The target is an S-protein homolog from Cannabaceae.

Target sequence: MCEALSWGGETTRVRITNFVGGSTSLRVHCKSDDDDLGVKTLGPHAGFEFKFKTAIEPFYRTFFLCTFEWAGISHSYVVYNQNKAKYAQSCWAIKASGPCLCDCKNPTCTYDKDCYNWAGVATTTKS

Starting binder sequence: QIFSEKELFEILEEFYQELKKQGRKYNPLQLLNQMLDFFMDKGVEQQQFLIFSKKHKSEVDRILSR

In silico complex, binder last:
Amino acid sequence: MCEALSWGGETTRVRITNFVGGSTSLRVHCKSDDDDLGVKTLGPHAGFEFKFKTAIEPFYRTFFLCTFEWAGISHSYVVYNQNKAKYAQSCWAIKASGPCLCDCKNPTCTYDKDCYNWAGVATTTKS
Amino acid sequence: QIFSEKELFEILEEFYQELKKQGRKYNPLQLLNQMLDFFMDKGVEQQQFLIFSKKHKSEVDRILSR
Repeated sequence: MCEALSWGGETTRVRITNFVGGSTSLRVHCKSDDDDLGVKTLGPHAGFEFKFKTAIEPFYRTFFLCTFEWAGISHSYVVYNQNKAKYAQSCWAIKASGPCLCDCKNPTCTYDKDCYNWAGVATTTKS
Repeated sequence: QIFSEKELFEILEEFYQELKKQGRKYNPLQLLNQMLDFFMDKGVEQQQFLIFSKKHKSEVDRILSR
């Protein structure tokens, strides 16, 4: 029997929370090369979390690509990339404007750390 | 850094040449991951790559299947 120490330290978590606004449901479909998590339907501010063990091999690093659909709109984003991960857990608030990382210690995901834009444009303020 | 579509296709060609040299076979998601990492190493933002790959899916698939 392997002790938890030999593999437990590589368990990583991703949480996805619906912040698209209004009473809009968010459909989320996340996949890696090993796992297809199926479609999850999230009501306003609802979320789900999934766990996985990261890859040990240098060539086949773990990533999760998610598709986000609401109100006839569809966007994709890689919510976890083992080569670029900054945090032990990644918690995402999915907004109409784009995905935002939030503080995982906040169970409601209401504190944003980094926000990105679905359109690929920097969020420079203009009047 | 914002890359033009011409620059993105040039990076794709470089990736294709490296892929051919390896001789490895990838399933579609593995291939996407390899391509994403290659583009990001060239300085392409993740979202620009995803938009590019979706907008030009047919041409990208054609190039990679040569």

All structures here are predicted, and every outcome is computed from the modelled interface rather than measured.

## Trial 1: Y26R

What happens when a binder loop trades tyrosine for arginine? Y26R is predicted to diminish binding. Y26 rests against the target's Y60, whereas the arginine variant has no reliable placement on the target. A flexible, charged side chain may be a poor substitute for a ring beside another ring.

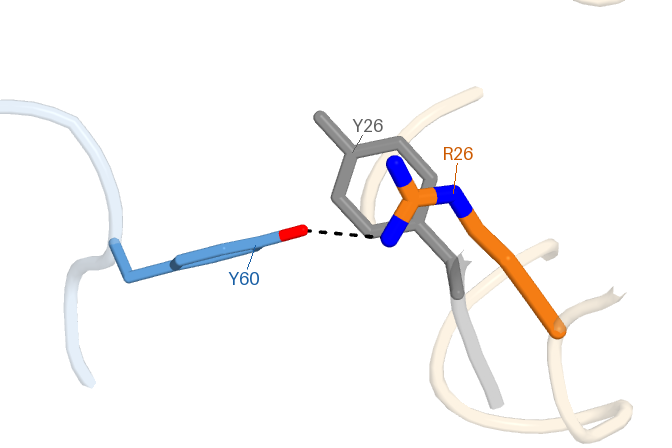
Y26R beside the target's Y60, with the old side chain in gray, the new one in orange and the target in blue. Dashes in these pictures mark polar contacts in a single prediction; the description keeps to bonds found in a majority of the models.

## Trial 2: L32V

How does the shorter side chain of L32V fare in the binder's second helix? Predicted affinity falls. L32 only grazes the target's L65, yet with valine the binding arrangement becomes uncertain. So faint a contact hardly explains the result, though valine's weaker preference for helices may contribute.

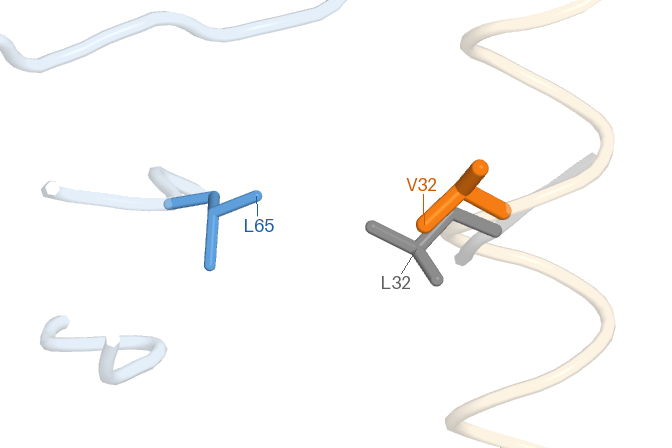
L32V near the target's L65, with the variant laid onto the earlier design's pose.

## Trial 3: M40I

Further along that helix, what does M40I do? It is predicted to destabilize the complex. M40 lies against the target's K84, and the isoleucine variant cannot be placed with confidence. Methionine's pliable chain may follow the lysine's hydrocarbon stem better than a short, branched one can.

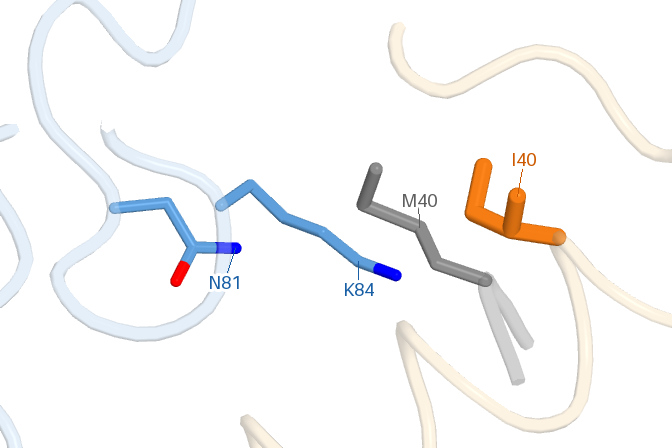
M40I near the target's N81 and K84.

## Trial 4: M40F

And with a ring at the same position, M40F? This mutation is predicted to be harmful. No dependable model of the complex emerges to show what replaces methionine's contact with the target's K84. Isoleucine and phenylalanine are both hydrophobic, so shape or flexibility probably matters here.

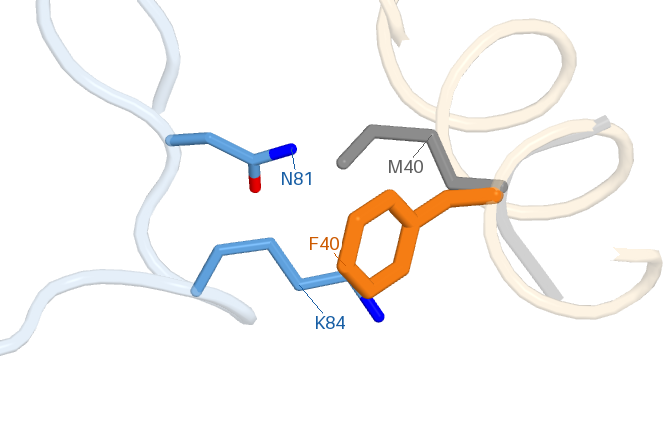
M40F near the target's N81 and K84, with the variant laid onto the earlier design's pose.

## Trial 5: Q46I

What follows from Q46I in the binder's third helix? The modelled interface deteriorates. Q46 sits against the target's strand residues Y77 and V78 and hydrogen bonds to the backbone of V78. Isoleucine has no polar tip to offer a backbone, which may be why the variant finds no convincing position.

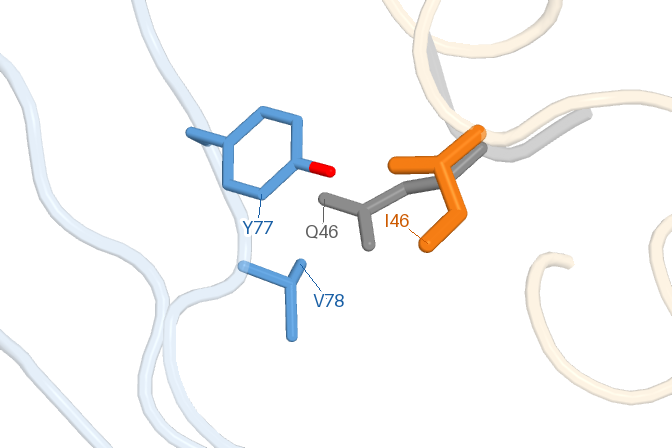
Q46I beside the target's Y77 and V78, with the variant laid onto the earlier design's pose.

## Trial 6: N33A

What if N33A cuts a side chain in the second helix down to a methyl group? Predicted affinity rises sharply. Both asparagine and alanine touch the target's F63, but with alanine the binder's L36 also reaches that ring, and its D37 forms a salt bridge with the target's R61.

A small, nonpolar residue plausibly lets the helix settle against F63 without burying an amide, and alanine also favors helices. N33A is kept, and this design becomes the current lead.

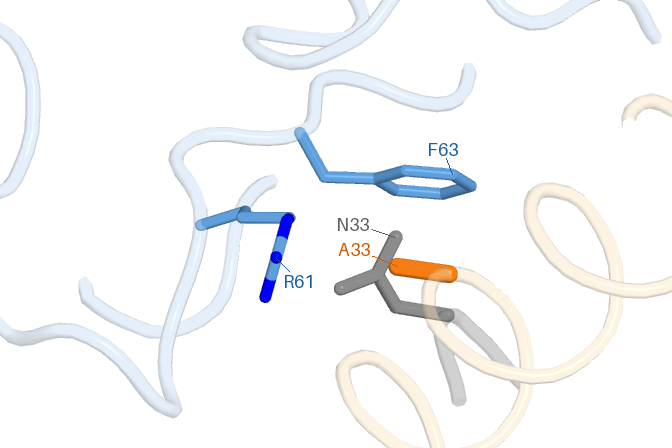
N33A near the target's R61 and F63.

## Trial 7: Q48N

Q48N shortens a side chain in the third helix by one carbon, so what changes? It is predicted to boost binding. Q48 has no lasting contact with the target, while N48 nestles against the target's G120 and V121 and hydrogen bonds to the backbone of V121. The shorter chain seems to hold its amide at a suitable distance from this loop. The current lead now carries N33A+Q48N.

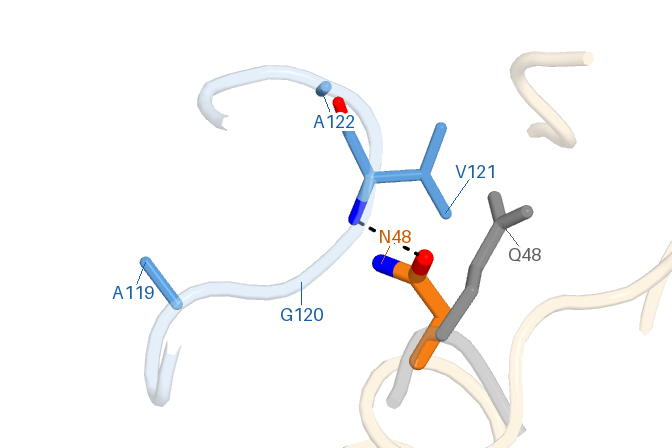
Q48N beside the target's loop from A119 to A122.

## Trial 8: Q47Y

Next door, how does Q47Y turn out? It is predicted to be very harmful. Q47 touches the target's W118 and G120 and hydrogen bonds to the backbone of W118. Tyrosine keeps the W118 interactions, exchanges G120 for the target's Y77 and A119, and adds a hydrogen bond to its H75.

Meanwhile, the binder's I51 loses contact with A119. The ring may crowd the helix out of position, though the contacts alone do not account for so large a decline.

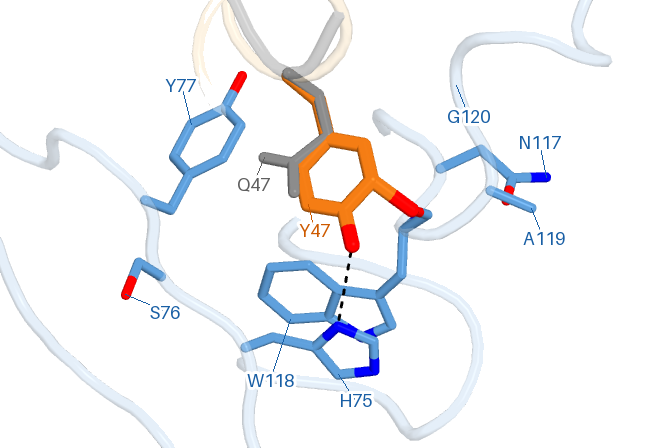
Q47Y among the target's H75, Y77, W118, A119 and G120.

## Trial 9: Q47M

What about methionine there, Q47M? The modelled interface improves. M47 gives up glutamine's backbone hydrogen bond and its contact with the target's G120, and lies against the target's Y77 and W118. Elsewhere, the binder's I2 meets the target's V121, while its M40 leaves the target's K84.

Tyrosine reaches the same aromatic residues, so methionine's advantage probably lies in fitting them with a slim, flexible, nonpolar chain. The current lead becomes N33A+Q47M+Q48N.

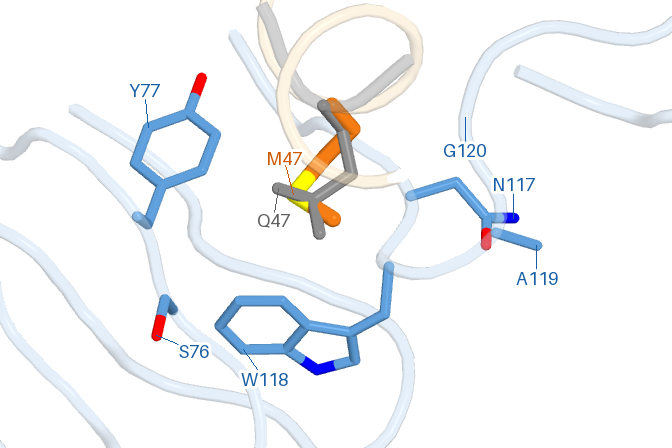
Q47M near the target's Y77, W118 and G120.

## Trial 10: M47S

How does a small polar residue compare, in M47S? It is predicted to diminish binding. Serine hydrogen bonds to the backbone of the target's N117 but loses the packing on Y77 and W118, and the binder's I2 parts from the target's V121. At the target's R61, the binder gains a hydrogen bond from Q34 and a salt bridge from D37. These polar gains apparently cannot repay the lost packing, and M47 stays.

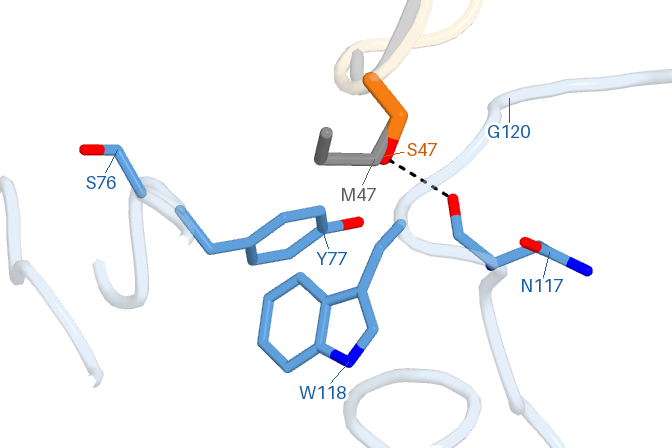
M47S near the target's Y77, N117 and W118.

## Trial 11: L36W

Back in the second helix, what comes of L36W? Predicted affinity falls steeply. In the current lead, L36 makes a hydrophobic contact with the target's V78. With tryptophan, the binder's placement becomes unreliable, perhaps because the double ring is too large for the space against this strand.

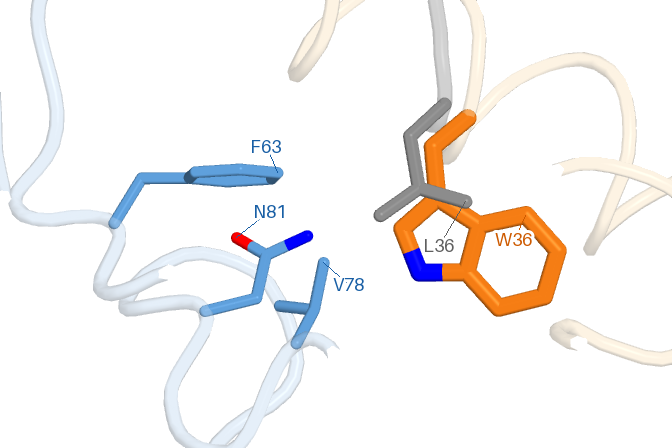
L36W near the target's F63, V78 and N81.

## Trial 12: L29V

What is the effect of L29V near the start of that helix? The mutation is predicted to be harmful. L29 spans the target's S32, D33 and F63, while valine retains only S32 and D33. Leucine's extra length seems to be what carries it to the hydrophobic ring of F63.

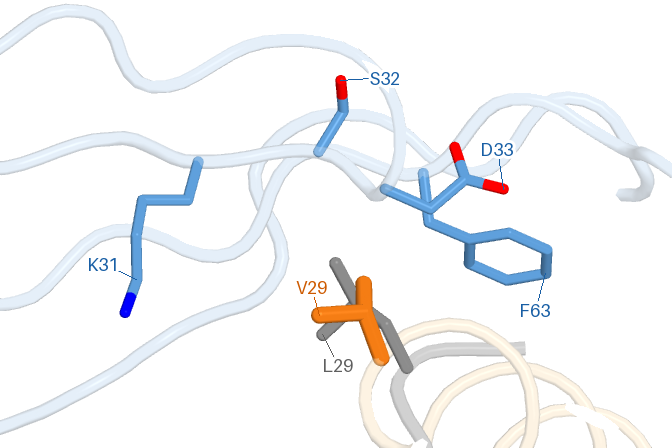
L29V beside the target's S32, D33 and F63.

## Trial 13: N48Q

With M47 now in place, what does restoring glutamine through N48Q do? The modelled interface deteriorates. The packing on the target's G120 and V121 disappears, along with the hydrogen bond to the V121 backbone, and glutamine again finds no stable partner. Asparagine is thus favored whether binder position 47 holds glutamine or methionine.

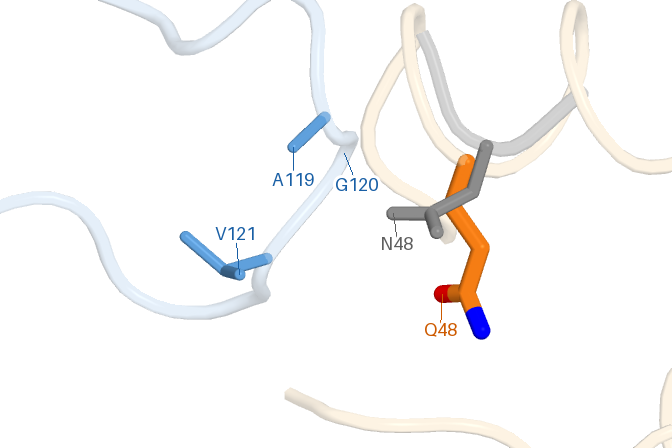
N48Q beside the target's A119, G120 and V121.

## Trial 14: L36H

How does a polar ring fare at position 36, in L36H? It is predicted to destabilize the complex. Histidine keeps leucine's contact with the target's V78, adds F63 and N81, and hydrogen bonds to N81. The binder's L32, D37 and M40 also pick up the target's F63, R61 and K84, respectively.

However, the binder's E45 lets go of the target's V121, and its N48 loses both G120 and the hydrogen bond to V121. Gains along the second helix seem to come at the expense of the hold on that loop.

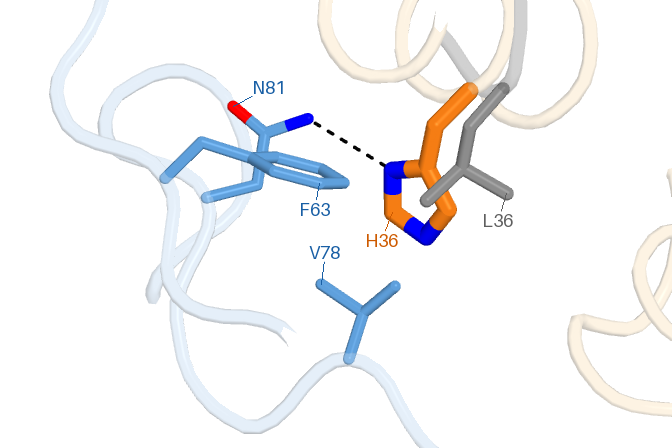
L36H among the target's F63, V78 and N81.

## Trial 15: E45V

What happens when E45V removes a charge just before the binder's third helix? It is predicted to diminish binding greatly. E45 leans on the target's V121, and although valine might seem a natural partner for another valine, the variant yields no trustworthy arrangement. Glutamate's reach or its effect on the binder's own loop may matter, but the contacts leave the cause open.

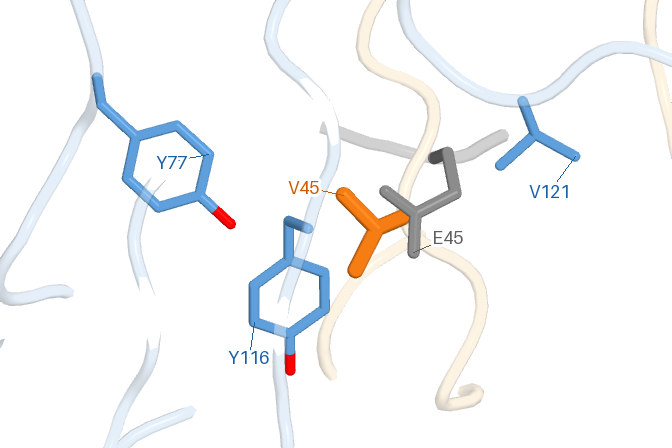
E45V near the target's Y77, Y116 and V121, with the variant laid onto the earlier design's pose.

## Trial 16: Q46Y

What does an aromatic residue do at position 46, in Q46Y? Predicted affinity falls a long way. Glutamine fits against the target's Y77 and V78 and bonds to the V78 backbone, whereas the tyrosine variant's position is uncertain. Neither isoleucine nor tyrosine has glutamine's slender chain and terminal amide, suggesting that this strand needs that combination.

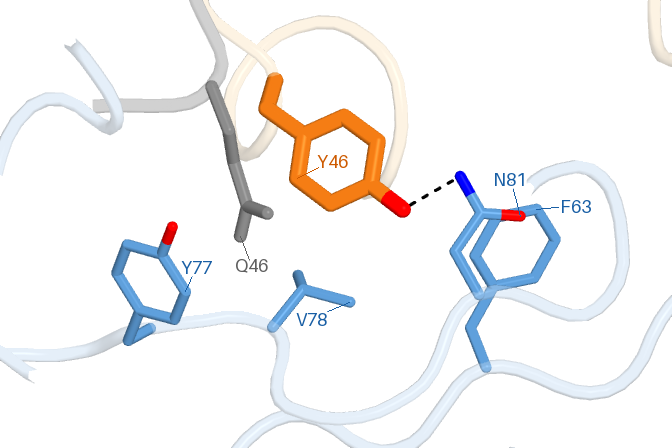
Q46Y near the target's F63, Y77, V78 and N81.

## Trial 17: I2W

At the binder's N-terminal end, how does I2W fare? It is predicted to be strongly harmful. I2 contacts the target's V121 and A122, while tryptophan shifts to G120 and V121. The binder's N48 loses G120, its E45 loses V121, and its Q30 loses a hydrogen bond to the backbone of the target's R61. A new contact between the binder's L32 and the target's L65 does not compensate. The large ring appears to displace its neighbors from the loop they share.

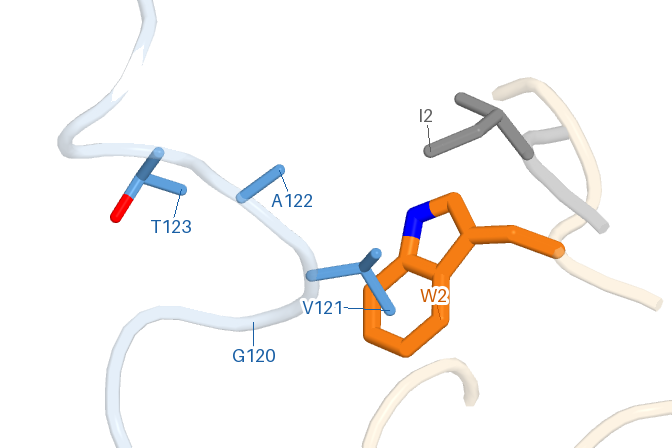
I2W beside the target's loop from G120 to T123.

## What this target wants

The best design overall carries N33A+Q47M+Q48N. Its complex is modelled with confidence, and it is predicted to bind much more strongly than the starting design.

Final binder sequence: QIFSEKELFEILEEFYQELKKQGRKYNPLQLLAQMLDFFMDKGVEQMNFLIFSKKHKSEVDRILSR

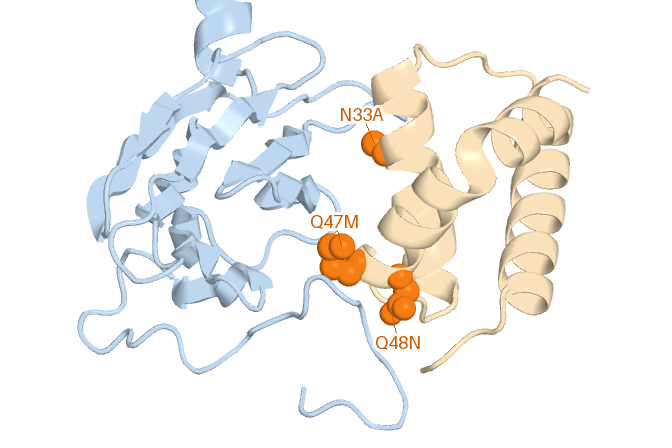
The whole final complex, with the target in pale blue, the binder in pale orange and the side chains that differ from the start as orange spheres.

Around the target's F63 and V78, the predictions favor nonpolar binder residues of carefully matched size: a small alanine at 33, a leucine at 29 long enough to reach F63, and a leucine at 36 against V78. They also favor keeping the binder's Y26 against the target's Y60, along with L32 and M40, although those two have no steady contact in the final model. Polar support comes from the binder's Q30 at the target's D33 and R61, D37 at its N81 and N83, and D41 at its K84, though none of these positions is mutated.

In the binder's third helix, the predictions favor a flexible methionine at 47 against the target's Y77 and W118, flanked by amides that reach the target's backbone: glutamine at 46 for V78 and asparagine at 48 for V121. The binder's I2 and E45 help enclose V121 and are favored over the replacements tried.

The changes to avoid, by these predictions, are bulky rings at binder positions 2, 36, 40, 46 and 47, and valine or isoleucine in place of the longer side chains at 29, 32, 40, 45 and 46. Added contacts are no guarantee of higher predicted affinity, especially when they loosen the hold on the target's loop from W118 to A122.